Q: What chemical problem does a nanobody face on the response regulator receiver domain-containing protein from an unclassified Flavobacterium?

A: The site mixes hydrophobic helix surfaces with charged side chains and polar loops. A binder has to cover the greasy parts without stranding polar groups away from water. Every effect described here comes from comparing computed models, so neither structures nor outcomes are measured.

Q: Here are the sequences, each numbered sequentially rather than by an antibody scheme.

Target: MKSFNNNYSFLIADHHAVVRLGIAEMMKESLRSITIYESDTIVDTFKILKETRIDFMILGVNFPETDGVISVVNIKKIQPGIKILIFSDYNKDIYEKRYLNAGASLYINKISGEKEIKLMLKNIIVAGQN

Starting nanobody: QVQLQESGGGLVQPGGSLRLSCAASGSTSGISNNGWYRQAPGKQRELVAAILGAGFTAYADSVKGRFTISRDNAKNTVYLQMNSLKPEDTAVYYCTADSRFSKDEYWGQGTQVTVSS

The two are predicted to dock like this:
């Protein structure tokens, strides 16, 4: 295990502060050498992406007056290399394919348990290392 | 369609404890996450404790180790156990609930906690 493996940057973009606090704490417990950015609006999300290189993103779909699939397309236009994990309450069987086709890397239901979420956080880093 | 009502606030001396309750009523089947915020006079609201759908809890650094959030799903009630209270914990405390069926976040009306000699 390396104490300075890669300093990955994560962006947690979700309208709900409760979700952002929980995900950030899970990241701190399960990941190393990371920098965590947060946003609570899609506008601030785009501002961060235009100013800061983000390796991995946790994207909620509950932003007011936004289309989550369109948001993924726009995010990938700003940073084509970004890896996006969709964190959603919506039925996976209906929505996952739409998000993956738009450029998202993974789709996770918000009701997933702590262990499953932590595993997915580790897996997106491993996949991003090739 | 969700109503939240806080109770359990009051006046307490430094070092004391209080337990806040947040009873949910109405269309509660859609609640996924709960939180506790506080707002001191002249300050912005801050999230101090969160409990996510599967039971994972997280806290602001300022209350970690002193406050505990818990949930009793059978009673539709969320709790905040506050120990080792300090004068800087004085605030109005609000509970919240997130709905998975809408983009709304529900808020209680608040309960006052005052930590003073």
């Amino acid at each position: 295990m390396k104490s300075f493996n890669n300093n990955y940057s994560f962006l947690i973009a979700d309208h709900h502060a409760v979700v952002r606090l929980g995900i950030a704490e899970m990241m701190k417990e399960s990941l190393r050498s990371i920098t965590i950015y947060e946003s609570d609006t899609i506008v601030d999300t785009f501002k961060i992406l235009k100013e800061t290189r983000i390796d991995f993103m946790i994207l909620g779909v509950n932003f007011p007056e936004t289309d989550g699939v369109i948001s993924v397309v726009n995010i990938k236009k700003i940073q084509p290399g970004i890896k996006i994990l969709i964190f959603s309450d919506y039925n996976k069987d209906i929505y996952e394919k739409r998000y993956l086709n738009a450029g998202a890397s993974l789709y996770i239901n918000k009701i997933s348990g702590e262990k499953e979420i932590k595993l997915m956080l580790k897996n997106i880093i491993v996949a991003g290392q090739n | 369609q969700v109503q939240l009502q806080e109770s359990g606030g009051g006046l307490v001396q430094p070092g004391g404890s209080l337990r806040l309750s947040c009873a949910a009523s109405g269309s509660t089947s859609g609640i996924s996450n709960n939180g506790w915020y506080r707002q001191a006079p002249g300050k912005q609201r801050e999230l101090v404790a969160a409990i996510l759908g599967a039971g994972f809890t997280a806290y602001a650094d300022s209350v970690k180790g002193r406050f505990t959030i818990s949930r009793d799903n059978a009673k539709n009630t969320v709790y905040l156990q506050m120990n080792s209270l300090k004068p800087e914990d004085t605030a109005v405390y609000y509970c919240t609930a997130d709905s998975r069926f809408s983009k709304d976040e529900y808020w209680g009306q608040g309960t006052q906690v005052t930590v003073s000699s």

What happens with L52V, F56L and D98N in the binder?

A: Together they are predicted to boost binding, and this variant becomes the working design. In CDR2, L52 lies against the target's V18 and G22, whereas V52 meets V18, V19 and F87. L56 keeps the target's G22, M26 and E114 but gives up E25 and E29. In CDR3, N98 rests on the target's H16 as D98 did. Smaller hydrophobic side chains may seat better, though no substitution can be credited alone.

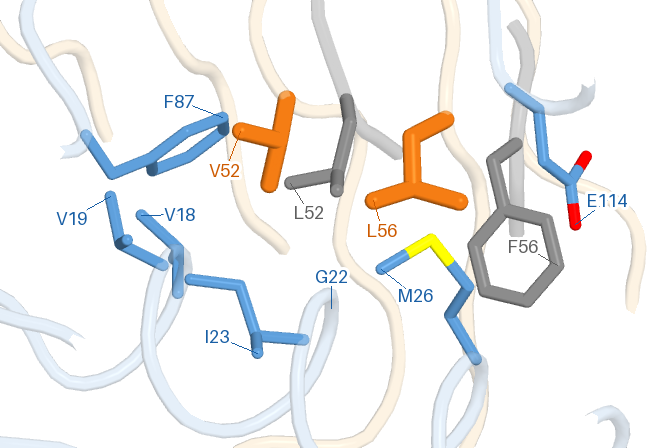
F56L and L52V near the target's V18, V19, G22, M26 and F87, with old side chains gray, new ones orange and target residues blue. Here and below, any dashes link polar atoms that lie close in one sampled model; some don't hold up in repeat predictions, and the text doesn't count them.

Q: What about S32Y, A54L and Y59V?

A: These are expected to hurt. In CDR1, Y32 trades serine's hydrogen bond with the target's D89 for one with N62, and leans on D89 and K110. L54 still touches the target's I111 but lacks alanine's backbone hydrogen bond to K110. Position 59 stays peripheral. The added bulk may disturb the polar contacts, and the working design stands.

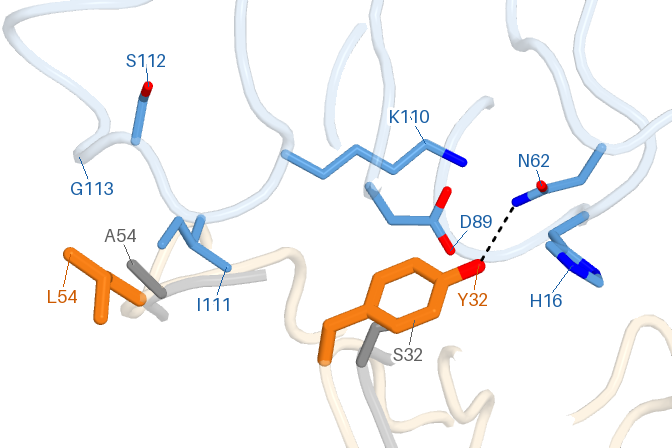
A54L and S32Y with the target's N62, D89, K110 and I111.

Q: And F101G, in CDR3?

A: Predicted binding is essentially unchanged, so it is not kept. F101 has no consistent partner, while the backbone of G101 hydrogen-bonds to the target's D89 and Y90. The binder's S102 gains a backbone bond to the target's H16, but its K103 loses one to the target's F63. Gains and losses may cancel.

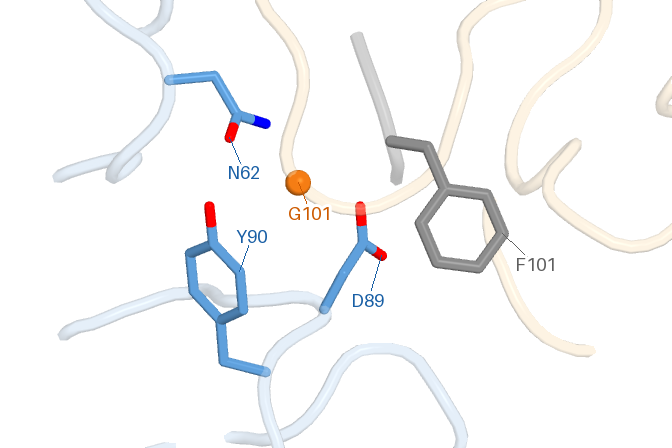
F101G near the target's N62, D89 and Y90, with the old binder laid onto the new pose.

Q: How does G55D fare?

A: It is predicted to stabilize the complex and joins the working design. Glycine makes no lasting contact from this CDR2 position. Aspartate sits against the target's G113 and hydrogen-bonds to the backbone of E114. That bond probably outweighs the repulsion from E114's own negative charge.

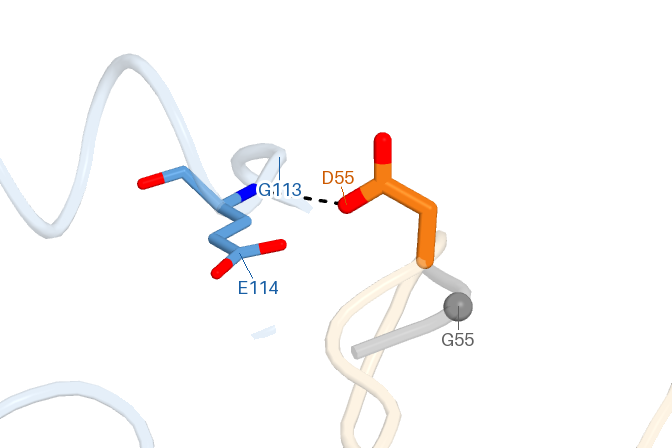
G55D beside the target's G113 and E114.

Q: What do N33F, D55L and N98S do?

A: They are predicted to diminish binding sharply and are dropped. No reliable binding arrangement emerges, so the new contacts are unknown. Beforehand, N33 grazes the target's V18, V19 and K110, D55 bonds to its E114 backbone, and N98 rests on its H16. Leucine's side chain cannot make aspartate's bond, but any of the three could be responsible.

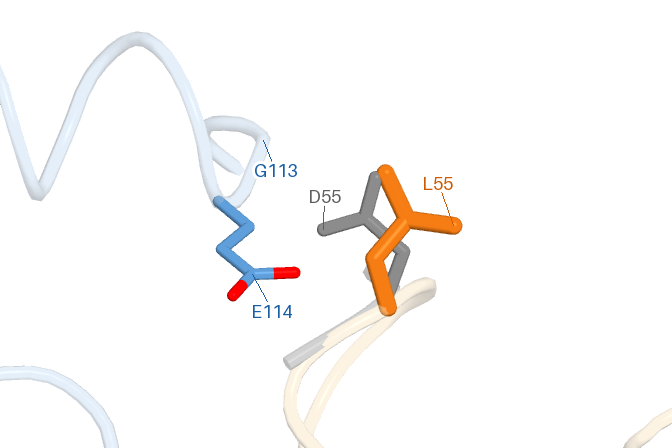
D55L with the target's G113 and E114.

Q: What about G35A, in CDR1?

A: This one methyl group is expected to hurt badly, so glycine stays. G35 only brushes the target's V18, and A35 packs against it. That added contact doesn't explain the loss. Perhaps there is too little room, or the binder's backbone needs glycine here.

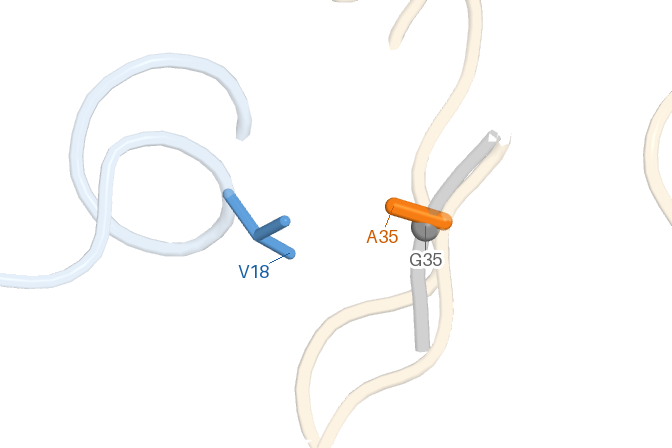
G35A next to the target's V18.

Q: And V52D, G53S and R100K?

A: The trio is predicted to destabilize the complex severely and is discarded. The nanobody docks differently. Position 52 leaves the target's V18, V19 and F87, and its aspartate bonds to T66 and touches I70, near the like-charged D67. Position 53 drifts from the target's K110 toward E65, and position 100 from D89 toward I94 and Y95. The cost of burying a charge in the hydrophobic patch plausibly drives the move.

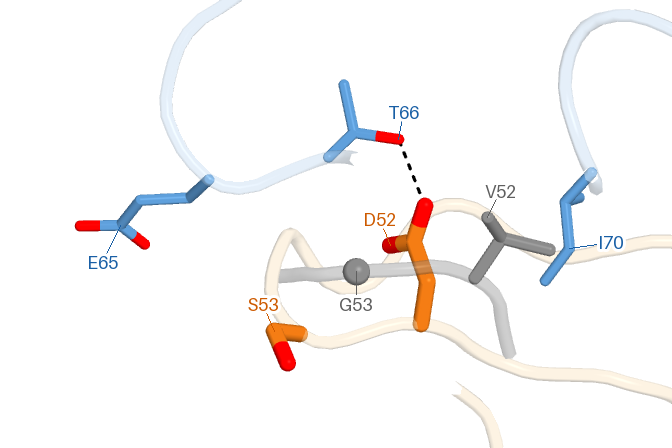
V52D and G53S with the target's E65, T66 and I70, the old binder laid onto the new pose.

Q: How do L56M, A58Q and R100F turn out?

A: Predicted binding falls steeply, and none is kept. As the binder shifts, position 56 exchanges the target's G22, I23, M26 and E114 for M120. Q58 loses alanine's hold on the target's L21 and E25, and position 100 moves from D89 to L106. The binder's A50 and V52 also lose hydrophobic contacts. Glutamine may be too large to lie against the helix, but it is not tested alone.

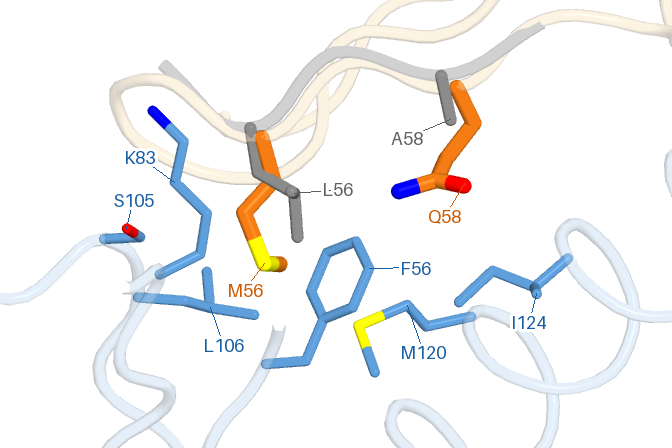
L56M and A58Q with target residues including L106 and M120, the old binder laid onto the new pose.

Q: What about A54I, L56I and A58V?

A: These are expected to hurt a great deal, leaving the working design as it is. I54 presses on the target's I111, which alanine only skims, but I56 loses I23 and V58 loses E25. The binder's L47 and V52 also part from the target's A17 and F87, respectively. All three new side chains branch close to the backbone, which may prop the surfaces apart.

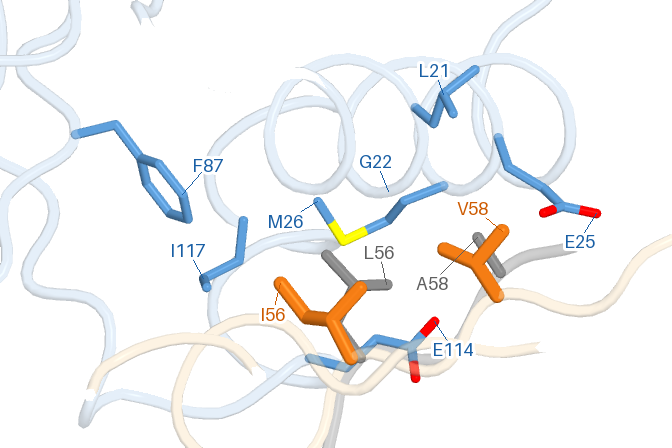
L56I and A58V with the target's L21, G22, E25, M26 and E114.

Q: And N34T, S99G and R100S?

A: They are predicted to diminish binding and are not adopted. Positions 34 and 99 remain marginal, near the target's V18 and D89, while S100 loses most of arginine's contact with D89. The binder's S102 and E105 gain hydrogen bonds to the target's H16, but its K103 loses contact with N62 and the bond to F63. A more flexible CDR3 may be the cost.

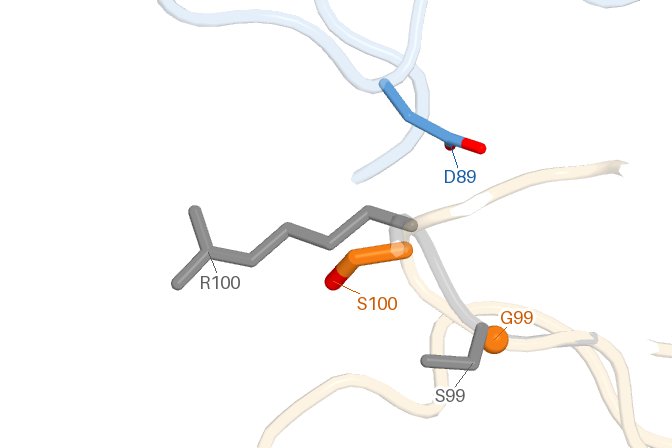
R100S and S99G beside the target's D89.

Q: What comes of L56M, Y59I and T96K?

A: This set is predicted to destabilize the complex, so it is passed over. M56 meets the same target residues as leucine, I59 stays at the margin, and K96 loses threonine's faint touch on the target's V18. The binder's Y37 even gains contact with V18, and its R100 forms a salt bridge with the target's D89. The contacts leave the decline unexplained.

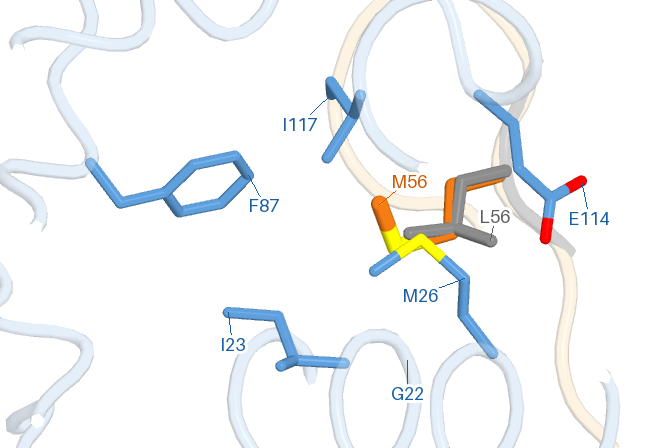
L56M among the target's G22, I23, M26 and E114.

Q: How about G35M, A50L and G53S?

A: A large loss of binding is predicted, and all three are set aside. The complex has no dependable arrangement to inspect. In the working design, G35 and A50 both face the target's V18, and G53 skims its K110. Crowding around V18 would fit the G35A result, though the blame cannot be divided.

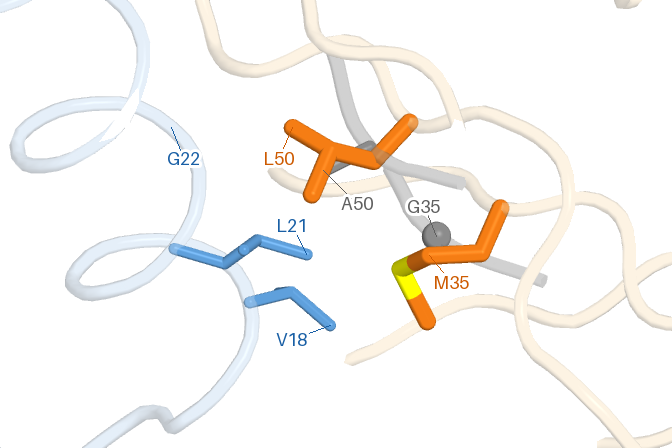
A50L and G35M near the target's V18, L21 and G22.

Q: And V52I?

A: It is expected to hurt, so valine remains. Isoleucine keeps the target's V18 and F87 but loses V19. The extra carbon seems to spoil a close fit, suggesting that size matters here as well as hydrophobicity.

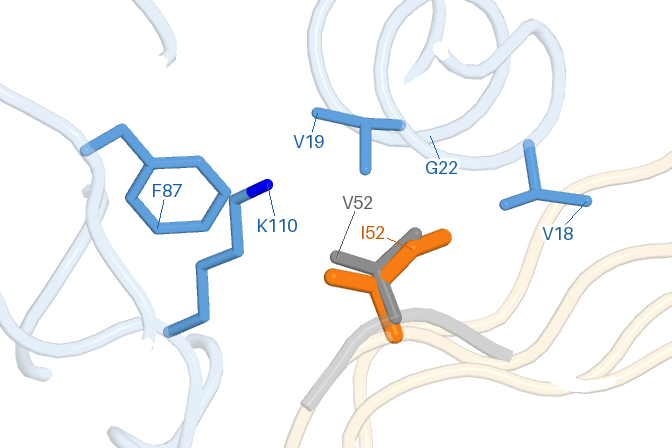
V52I with the target's V18, V19 and F87.

Q: What do A54P, L56M and A58G do?

A: They leave predicted binding about level and are not carried forward. P54 settles on the target's I111 and G113, where alanine makes only light contact, and M56 adds I117. G58 withdraws from the target's L21 and E25, while the binder's A50 reaches L21. The rearranged packing appears to be an even trade.

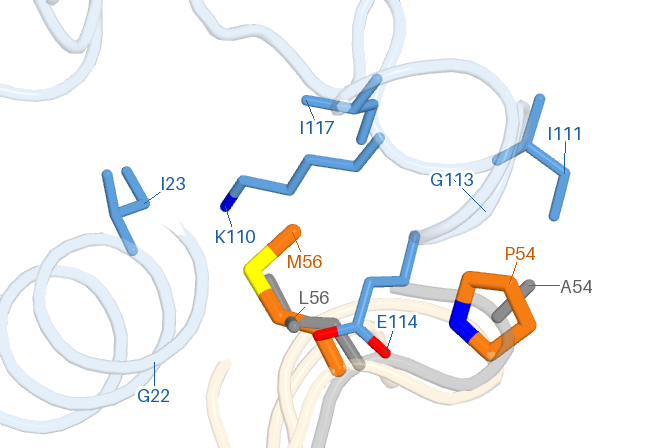
L56M and A54P with the target's G22, I111, G113, E114 and I117.

Q: What about A54P, A58G and K103P?

A: This combination is predicted to boost binding and becomes the working design. P54 and G58 behave as before. In CDR3, P103 gives up lysine's contacts with the target's N62 and F63 and lies against H15 and P64. The binder's R100 gains a backbone hydrogen bond to the target's N62, and its F101 now rests on D89. Proline may hold the loop in a useful shape, but this variant differs from the previous one at both 56 and 103, so its share is uncertain.

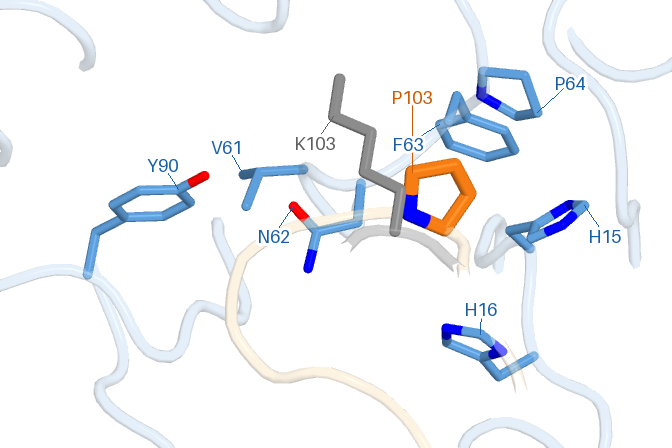
K103P with the target's H15, N62, F63 and P64.

Q: And N33S, P54D and Y59P?

A: These are predicted to destabilize the complex greatly and are rejected. S33 loses asparagine's slight contact with the target's K110. D54 hardly reaches the target's I111 and loses G113, while P59, like tyrosine, only skirts L21 and E25. A charge may suit I111 poorly, and proline could distort the strand at 59.

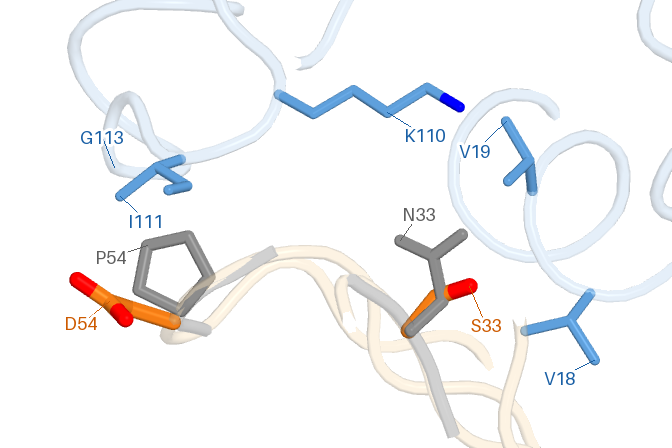
P54D and N33S with the target's V18, K110, I111 and G113.

Q: Which design comes out best overall?

A: The one carrying L52V, A54P, G55D, F56L, A58G, D98N and K103P. It is predicted to bind far better than the start, with a confidently modelled interface.

Final nanobody: QVQLQESGGGLVQPGGSLRLSCAASGSTSGISNNGWYRQAPGKQRELVAAIVGPDLTGYADSVKGRFTISRDNAKNTVYLQMNSLKPEDTAVYYCTANSRFSPDEYWGQGTQVTVSS

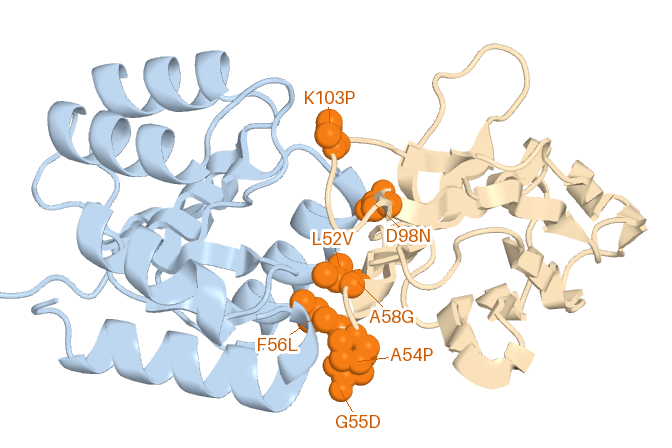
The whole final complex, with the target pale blue, the binder pale orange and side chains that differ from the start as orange spheres.

Q: So what does this target want from a binder?

A: The predictions favor a compact hydrophobic center. The binder's L47, A50 and V52 cover the target's V18 and its surroundings, with valine preferred over isoleucine at 52. L56 lies across the target's G22, I23 and M26, and P54 meets I111. Positions 35 and 58 do best small: glycine at 35, glycine or alanine at 58.

Around that center, they favor polar partners. The binder's D55 bonds to the target's E114 backbone, S32 to D89 and K110, and N98 to H16, while framework K64 pairs with the target's E25. In CDR3, R100 and F101 cover the target's D89, and P103 meets H15 and P64.

They disfavor extra bulk facing the target's V18 and, less certainly because the substitutions come in groups, charge at binder positions 52 and 54 or larger side chains at 58. An added contact is expected to help only if the surrounding fit survives.